Scientist: The target is mitochondrial glutaredoxin-2 from Biomphalaria, and the site mixes greasy side chains with charged ones across helices, strands and loops. How can a 76-residue minibinder cover the greasy ones without stranding the charges away from water?

Target: MDNCIDIFPDELRAMGDYDKEASAPPVSKEHEFVDNLVKNNRVVVFSKSQCPHCDDSKTLLSNMGVNYKAVELDQLQEGSQVQNFLGQITNARTVPRIFIDGQCVGGNSDLKTLNSTGVLKELLKDMN

Starting binder: SEEDDNKSMVAFILIIIKLLKKGASKKEIKKIVKKFVKKLSKKAKKKVKKILRVIKDVFDKDKVELILKILDEDDN

Structure prediction before any mutation:
């Protein structure tokens, strides 16, 4: 969570509006890609194919019966640019980068915290 | 919309968990929570209250009860 958004200097961003600019300059190709993914999938895991922490997150979600969208950044031609954009909007470039309902929840350790507190189950209760 | 309610509910819960984990004071929690509660629909507040009751035994109970009270006061 600390790696996803800066809650205190920008409370408006903390409410999940990471692309809240009133108008105008065209968004980057990477911005548009991430926006479309998180709008169309309740749970998105930005991942790499050789990543034990990514595997842990996927297993945790699968064990809950969650239908998540995995995006393997190392298999995308523009993957490093997407990763850089994720770093800009979440303050971490590491994988996994996990989004629920368009909000970055963080990485594997953050997902495990949400799970152990019972929060993750409640956030995802209506998914199936 | 349902999607907007889920989005704002998740954002709000993430803010609260961050505040509780860092040991934020009741004064700091009140200040921040009052700003963000206004962005929640009645339906989103209902879901948030349910989650807060789940975590009441995991985090500082008095701080979670303060947040629940703020949500109840804004529930018009």
């Amino acid at each position: 969570m600390d790696n996803c958004i800066d809650i205190f200097p920008d409370e408006l961003r903390a409410m999940g509006d990471y692309d809240k600019e009133a108008s105008a300059p065209p968004v980057s190709k990477e911005h548009e890609f991430v926006d479309n993914l998180v709008k169309n999938n309740r749970v998105v895991v930005f991942s790499k194919s050789q990543c034990p922490h990514c595997d842990d997150s996927k297993t945790l979600l699968s064990n809950m019966g969650v239908n998540y969208k995995a995006v393997e950044l190392d298999q995308l031609q523009e993957g490093s640019q997407v990763q850089n954009f994720l770093g800009q909007i979440t303050n971490a470039r590491t994988v996994p980068r996990i989004f629920i309902d368009g909000q970055c929840v963080g990485g594997n350790s953050d997902l495990k915290t949400l799970n152990s507190t019972g929060v993750l189950k409640e956030l995802l209760k209506d998914m199936n | 919309s349902e999607e907007d309610d889920n989005k704002s509910m998740v954002a709000f819960i993430l803010i609260i968990i961050k505040l509780l984990k860092k040991g934020a004071s009741k004064k700091e929690i009140k200040k921040i929570v009052k700003k963000f509660v206004k962005k929640l629909s009645k339906k989103a507040k209902k879901k948030v209250k349910k989650i807060l009751r789940v975590i009441k035994d995991v985090f500082d109970k008095d701080k979670v009860e303060l947040i629940l009270k703020i949500l109840d006061e804004d529930d018009n």

Colleague: Every structure and outcome here is a computed prediction, with nothing measured. Each mutant is made from the parent, meaning the best design so far.

Scientist: Binder Ser8, in helix 1, grazes target Met15. Does p.Ser8Gly make a better or a worse binder?

Colleague: A worse one, by prediction, so Ser8 stays. Glycine holds no steady contact, and its flexibility probably destabilizes the helix.

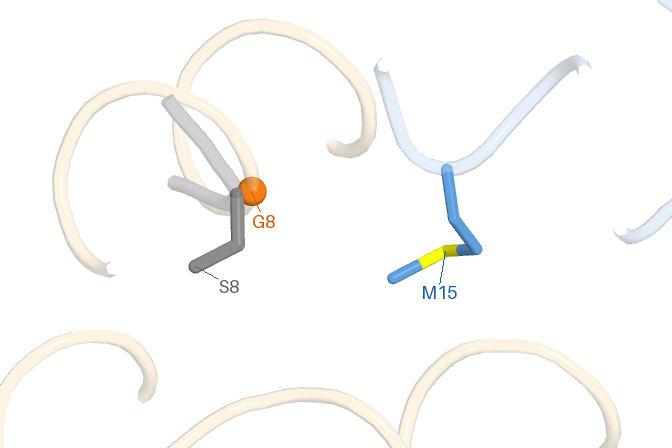
The p.Ser8Gly edit beside target Met15, with the old side chain gray, the new residue orange and the target blue. In every panel, a dashed line is a polar contact in that particular model; the text follows the consensus of the predictions, so the two can differ.

Scientist: Binder Lys7, in helix 1, rests on target Gln103. Is p.Lys7Arg likely to make the binder stickier?

Colleague: No, binding is predicted to be unchanged, and Lys7 stays. Arginine keeps that packing and adds a backbone hydrogen bond with Gln103, but binder Met9 loses target Leu123, perhaps cancelling the gain.

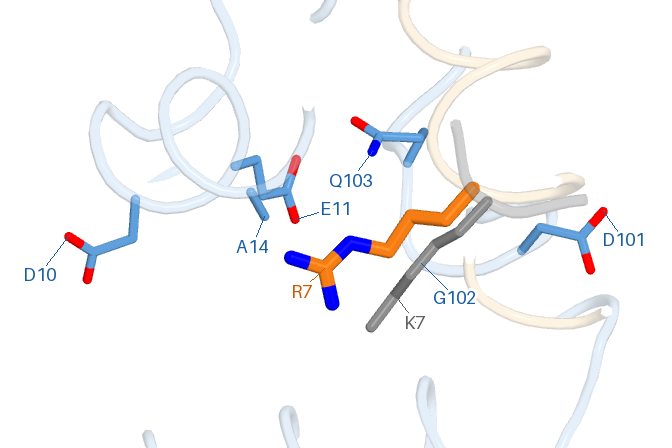
The p.Lys7Arg edit with target Asp101, Gly102 and Gln103.

Scientist: Further along helix 1, Lys21 lies against target Thr113. How would p.Lys21Arg change the interaction?

Colleague: It is predicted to weaken it, so the edit is dropped. Arginine still meets Thr113, but binder Asn6 loses target Asp101 and binder Glu2 nears target Asp126. That lost packing and like-charge repulsion may be the cost.

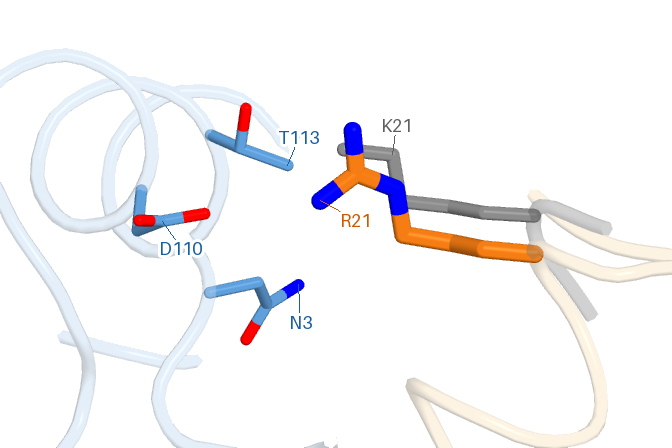
The p.Lys21Arg edit with target Asn3, Asp110 and Thr113.

Scientist: Binder Phe36, in helix 2, touches target Glu11 and Met15. Is p.Phe36Tyr affinity-enhancing, affinity-reducing or neutral?

Colleague: Neutral as modelled, and Phe36 stays. Tyrosine sits against target Leu12 instead, apparently an even trade.

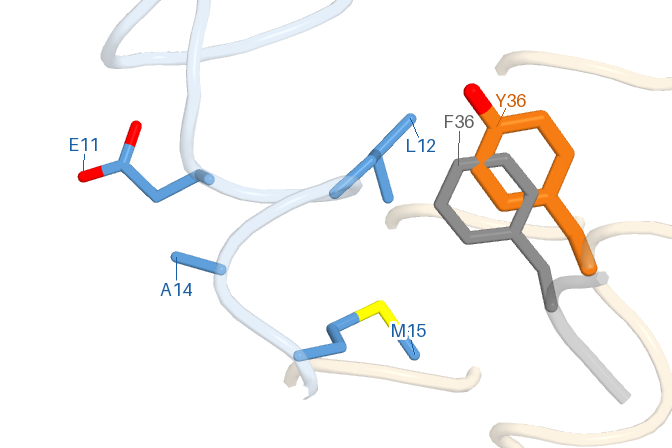
The p.Phe36Tyr edit with target Glu11, Leu12 and Met15.

Scientist: Binder Leu14, in helix 1, contacts target Val105 and Leu114. What is the predicted binding consequence of p.Leu14Val?

Colleague: Improvement. This mutant becomes the parent. Valine keeps only Val105, but binder Lys7 gains target Gly102, and binder Lys21 hydrogen-bonds to target Thr113. A shorter hydrophobic side chain may let the helix settle better.

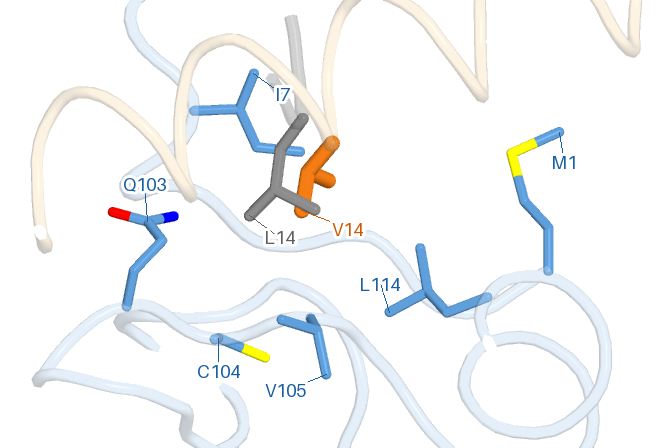
The p.Leu14Val edit with target Val105 and Leu114.

Scientist: In this parent, Ile15 meets target Phe8, Lys35 in helix 2 forms a salt bridge with target Asp10, and Ile51 in helix 3 covers target Val119, Glu122 and Leu123. Is the binder better or worse with p.Ile15Leu, p.Lys35Arg and p.Ile51Phe?

Colleague: Worse in the prediction, so the parent stands. Leu15 moves to target Ile7, Arg35 only brushes target Glu11, and Phe51 keeps the same partners. The lost salt bridge may matter, but no edit is isolated.

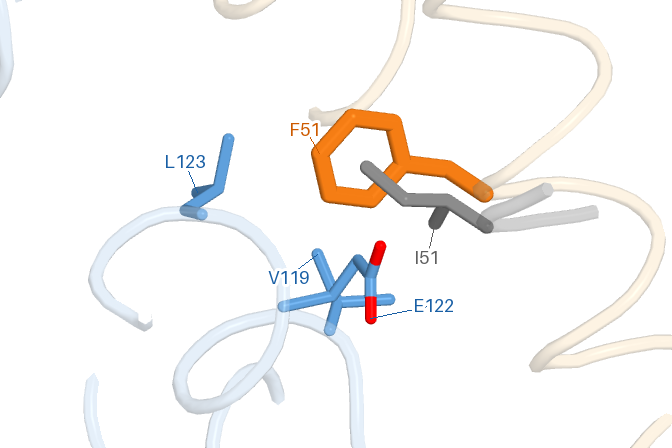
The p.Ile51Phe edit with target Val119, Glu122 and Leu123.

Scientist: In helix 1, Ile17 skims target Thr113, Leu114 and Val119, and Lys18 skims the target's N-terminal stretch. Lys50, in helix 3, sits near target Lys125. Would p.Ile17Val, p.Lys18Ser and p.Lys50Arg make the binder stickier?

Colleague: No change is expected, and none is kept. The binder shifts, Val17 rests on target Leu114, and Ser18 has no steady partner. Arg50 forms a salt bridge with target Glu122 but remains near Lys125, so repulsion may limit its benefit.

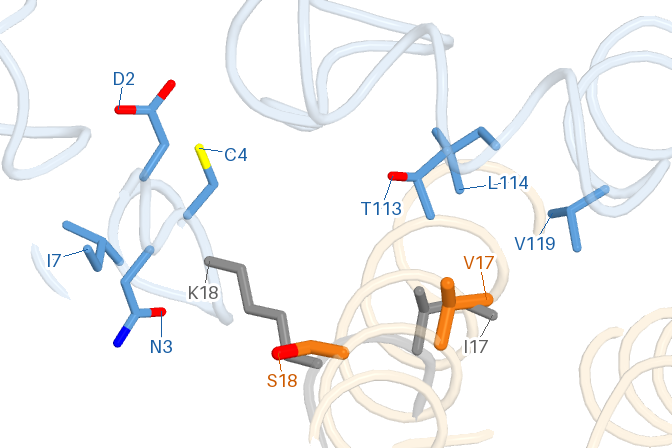
The p.Lys18Ser and p.Ile17Val edits with target Asn3, Ile7, Leu114 and Val119.

Scientist: How would p.Ile17Val alone, replacing that lightly touching isoleucine, change the interaction?

Colleague: The prediction is that it wouldn't, so Ile17 stays. Valine again meets target Leu114, while binder Val54 loses target Gly118, plausibly balancing out.

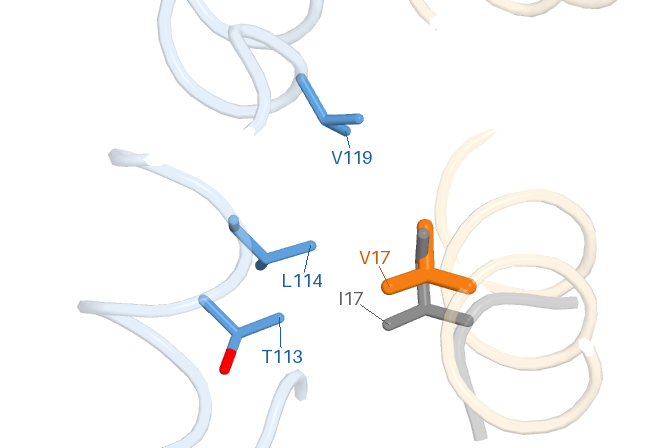
The p.Ile17Val edit with target Thr113, Leu114 and Val119.

Scientist: Binder Lys7 touches target Gly102, Ile51 covers target Val119, Glu122 and Leu123, and Val58 in helix 3 meets target Thr117. How would you classify p.Lys7Phe with p.Ile51Leu and p.Val58Tyr?

Colleague: Affinity-reducing, as computed, so the parent stands. Phe7 adds target Met15 and Gln103, Leu51 loses Val119, and Tyr58 keeps Thr117. Binder Val10 and Ile13 gain hydrophobic contacts and binder Lys50 pairs with Glu122, while binder Lys21 stops packing against target Thr113. With such gains, the contacts don't readily explain the decline.

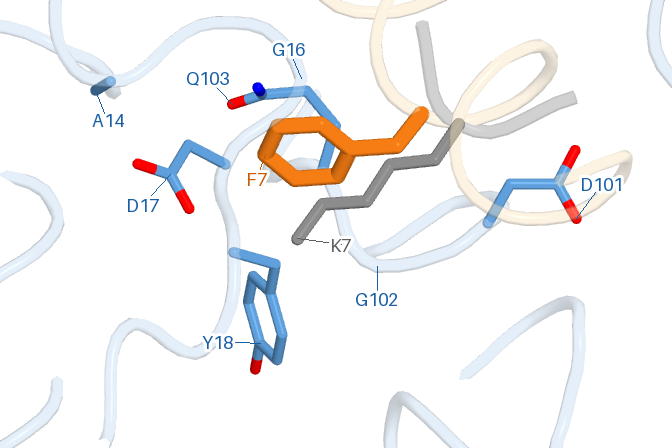
The p.Lys7Phe edit with target Asp101, Gly102 and Gln103.

Scientist: Val10 and Ala11, in helix 1, both press on target Gln103, and Val54, in helix 3, on target Gly118 and Glu122. Briefly, what follows from p.Val10Ala, p.Ala11Met and p.Val54Tyr?

Colleague: A large predicted decline, and all are discarded. The binder cannot be placed reliably, so there are no contacts to interpret. Lost packing at position 10 or crowding by the larger residues are only possibilities.

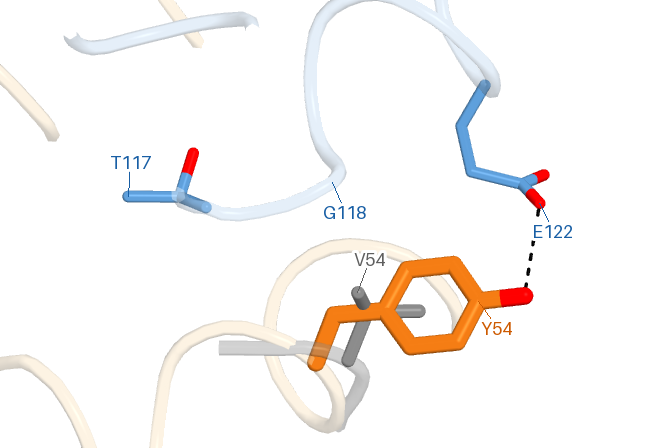
The p.Val54Tyr edit with target Thr117, Gly118 and Glu122.

Scientist: Back to binder Val58, against target Thr117. Does p.Val58Ile give a better or a worse binder?

Colleague: Neither; it is predicted to be comparable, and Val58 stays. Isoleucine also meets Thr117, and its extra carbon seems to find nothing new.

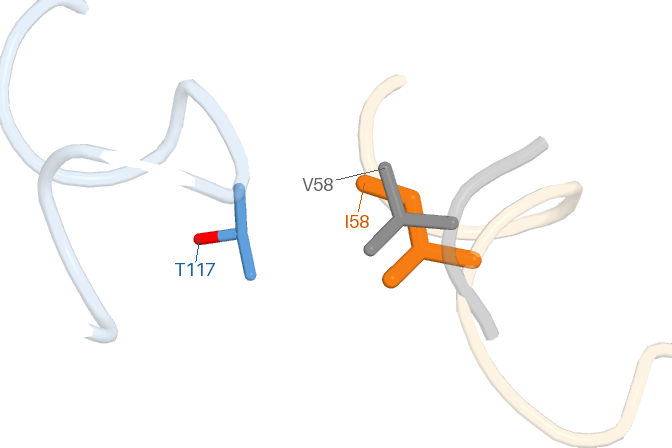
The p.Val58Ile edit with target Thr117.

Scientist: Binder Ala11 touches target Gln103, Lys39 in helix 2 grazes target Arg13, and Ile51 covers target Val119, Glu122 and Leu123. Is a mutant with p.Ala11Lys, p.Lys39Ser and p.Ile51Val stickier?

Colleague: No, it is modelled as about the same, and the parent stands. Lys11 adds target Met15, Ser39 brushes that methionine, and Val51 keeps only Val119. Gains and losses may offset each other.

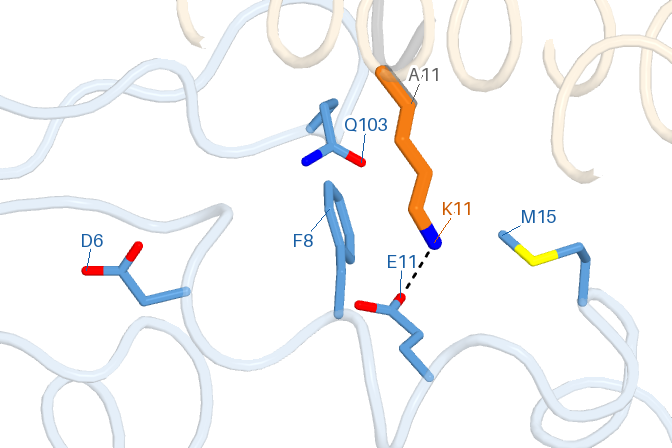
The p.Ala11Lys edit with target Met15 and Gln103.

Scientist: Along helix 1, Val10 meets target Gln103, Ile13 skims target Val119, and Ile15 meets target Phe8. How would p.Val10Ala, p.Ile13Val and p.Ile15Asn change the interaction?

Colleague: They are predicted to weaken it greatly, so none is kept. The binder shifts, Ala10 makes only glancing contacts, and binder Lys7 and Ala11 lose target Gly102 and Gln103. Val13 reaches target Leu123, while Asn15 touches target Ile7 and Phe8 and hydrogen-bonds to the latter's backbone. Both severe declines so far include p.Val10Ala, suggesting that valine seats the helix, though other edits accompany it each time.

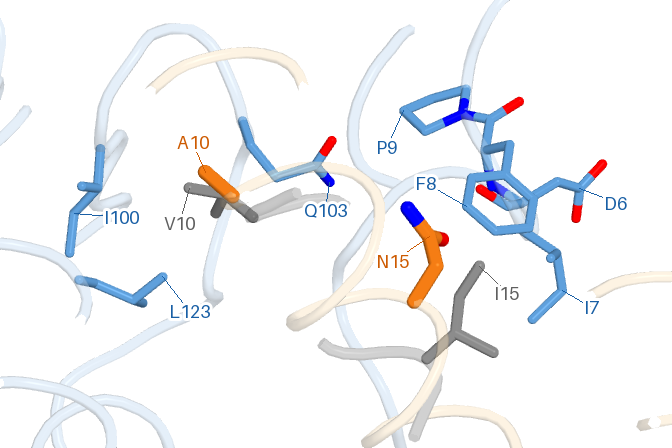
The p.Ile15Asn and p.Val10Ala edits with target Ile7, Phe8, Gln103 and Leu123.

Scientist: Also in helix 1, Glu3 has no steady partner, Asn6 rests on target Asp101, and Lys18 grazes target Asp2, Asn3, Cys4 and Ile7. Do p.Glu3Phe, p.Asn6Lys and p.Lys18Ser together enhance affinity, reduce it or leave it alone?

Colleague: They enhance predicted affinity, and this mutant becomes the parent. The binder repositions, with Phe3 against target Val38, Lys39, Asp101 and Gly102. Lys6 touches target Asp101 and Met127, despite the like charge of target Arg42 nearby, and Ser18 meets target Ile7. Binder Met9 and Lys43 also gain Met127, and binder Ile13 gains target Leu123. The aromatic ring plausibly extends the buried surface, but the credit belongs to the set.

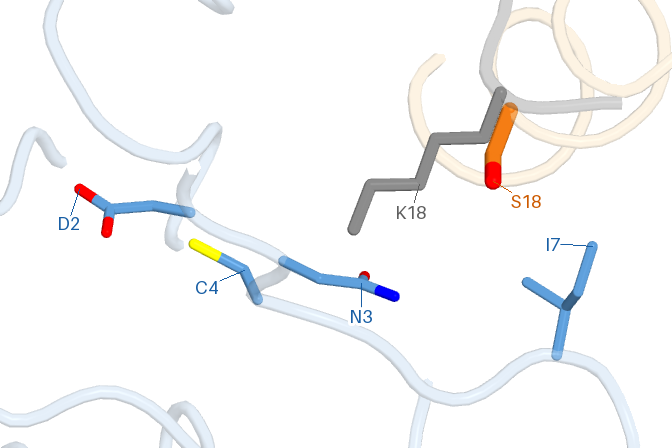
The p.Lys18Ser edit with target Asp2, Asn3, Cys4 and Ile7.

Scientist: Now binder Lys7 touches target Gly102 and Gln103, Ala11 touches target Met15 and Gln103, and Lys34 in helix 2 has no lasting contact. What is the predicted effect of p.Lys7Arg, p.Ala11Asn and p.Lys34Leu?

Colleague: None. The parent stands. Arg7 keeps both partners, Asn11 keeps Gln103, and Leu34 remains unengaged. Binder positions 11 and 36 lose Met15, so those contacts may be dispensable.

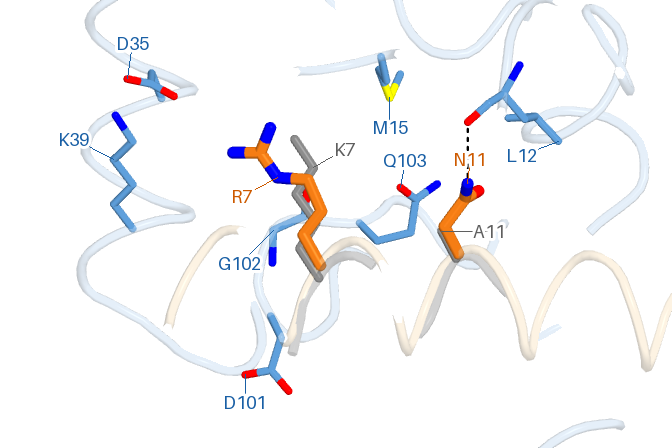
The p.Lys7Arg and p.Ala11Asn edits with target Met15, Gly102 and Gln103.

Scientist: Binder Lys22, in helix 1, leans on target Phe8. Better or worse with p.Lys22Glu?

Colleague: Neither, by prediction, so Lys22 stays. Glutamate merely brushes target Asn3, while binder Ser18 gains target Ile5. The charge here seems unimportant.

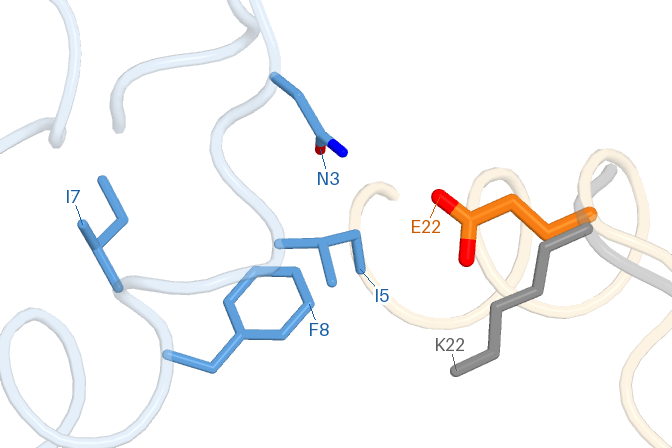
The p.Lys22Glu edit with target Asn3, Ile5 and Phe8.

Scientist: Binder Ile15 now sits against target Ile5. Is p.Ile15Thr likely to be stickier?

Colleague: No, binding is expected to be unchanged, and Ile15 stays. Threonine keeps the contact, perhaps because it branches like isoleucine.

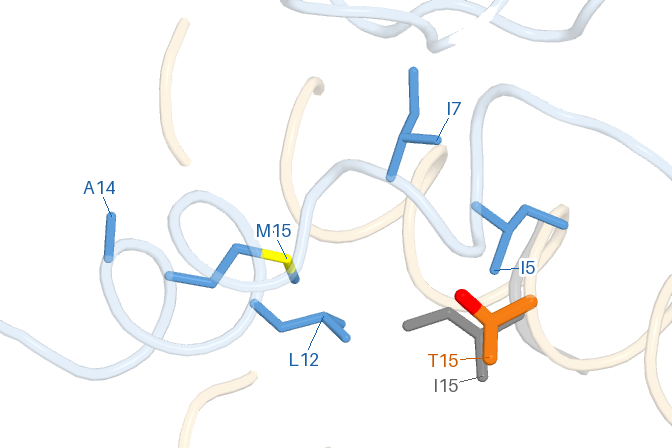
The p.Ile15Thr edit with target Ile5, Ile7 and Leu12.

Scientist: Binder Ser18 touches target Ile7. How would restoring lysine, p.Ser18Lys, change the interaction?

Colleague: As modelled, it likely wouldn't, so Ser18 stays. Lysine only skims target Ile5 and Asp6. This suggests that the earlier gain comes from p.Glu3Phe, p.Asn6Lys or both.

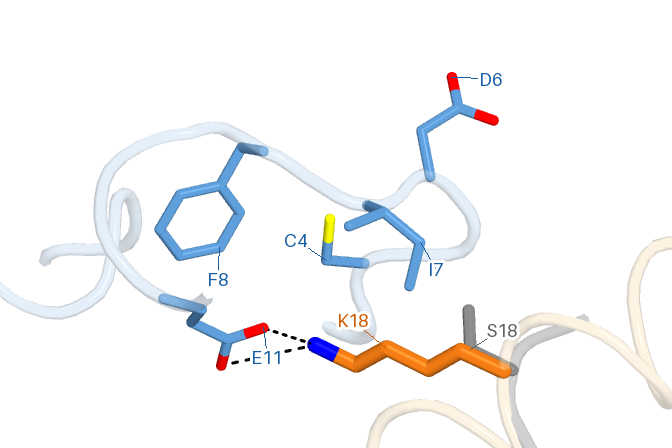
The p.Ser18Lys edit with target Asp6, Ile7 and Phe8.

Scientist: With this parent's Lys7 on target Gly102 and Gln103, how would you classify p.Lys7Arg alone?

Colleague: Neutral in the prediction, and it is not kept. Arginine holds both contacts but approaches target Arg13. Binder Ser18 and Ile51 gain target Ile5 and Leu123 respectively, while binder Phe36 loses target Met15. Either long, basic side chain seems to serve.

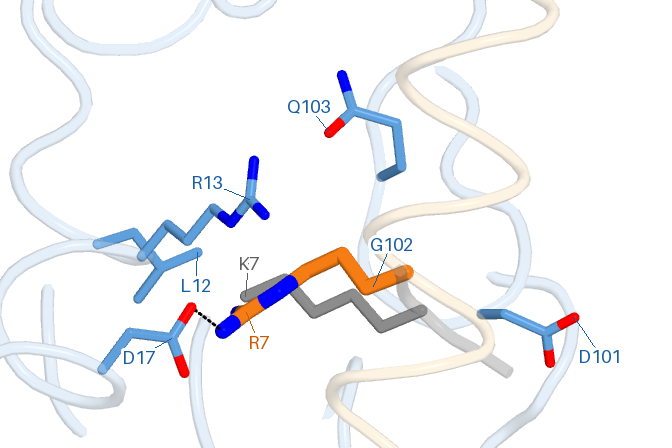
The p.Lys7Arg edit with target Arg13, Gly102 and Gln103.

Scientist: Which design comes out best overall?

Colleague: The one carrying p.Glu3Phe, p.Asn6Lys, p.Leu14Val and p.Lys18Ser. It is predicted to bind better than the start, with a confidently modelled interface.

Final binder: SEFDDKKSMVAFIVIIISLLKKGASKKEIKKIVKKFVKKLSKKAKKKVKKILRVIKDVFDKDKVELILKILDEDDN

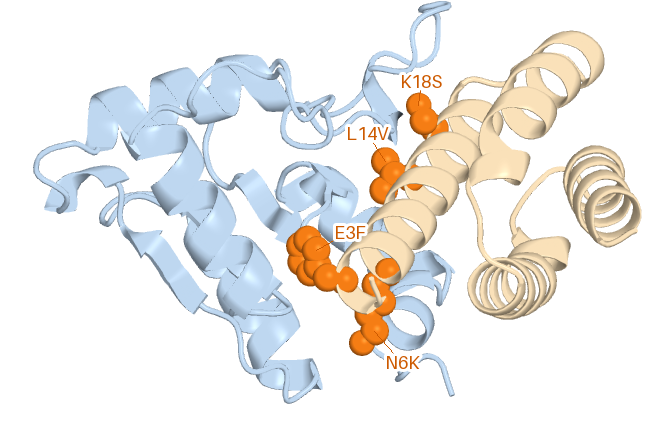
The final complex, with the target pale blue, the binder pale orange and side chains that differ from the start as orange spheres.

Scientist: So what does this target want from a binder?

Colleague: The predictions favor helix 1 lying along target Asp101 to Val105, with compact hydrophobic residues at binder positions 10 and 14. Valine over leucine at 14 is the clearest preference, while the case for Val10 is indirect. They also favor aromatic Phe3, near target Val38, together with Lys6 reaching target Asp101 and Met127. Binder Met9 and Ile13 cover target Leu123, and aliphatic residues at binder positions 51, 54 and 58 cover the target from Thr117 to Glu122. Binder position 7 accepts lysine or arginine, and 11, 18 and 22 tolerate some variety.

They disfavor glycine at binder position 8 and arginine at 21. Less certainly, since these edits come only in combinations, they argue against shrinking Val10 or putting aromatic rings at 51, 54 or 58.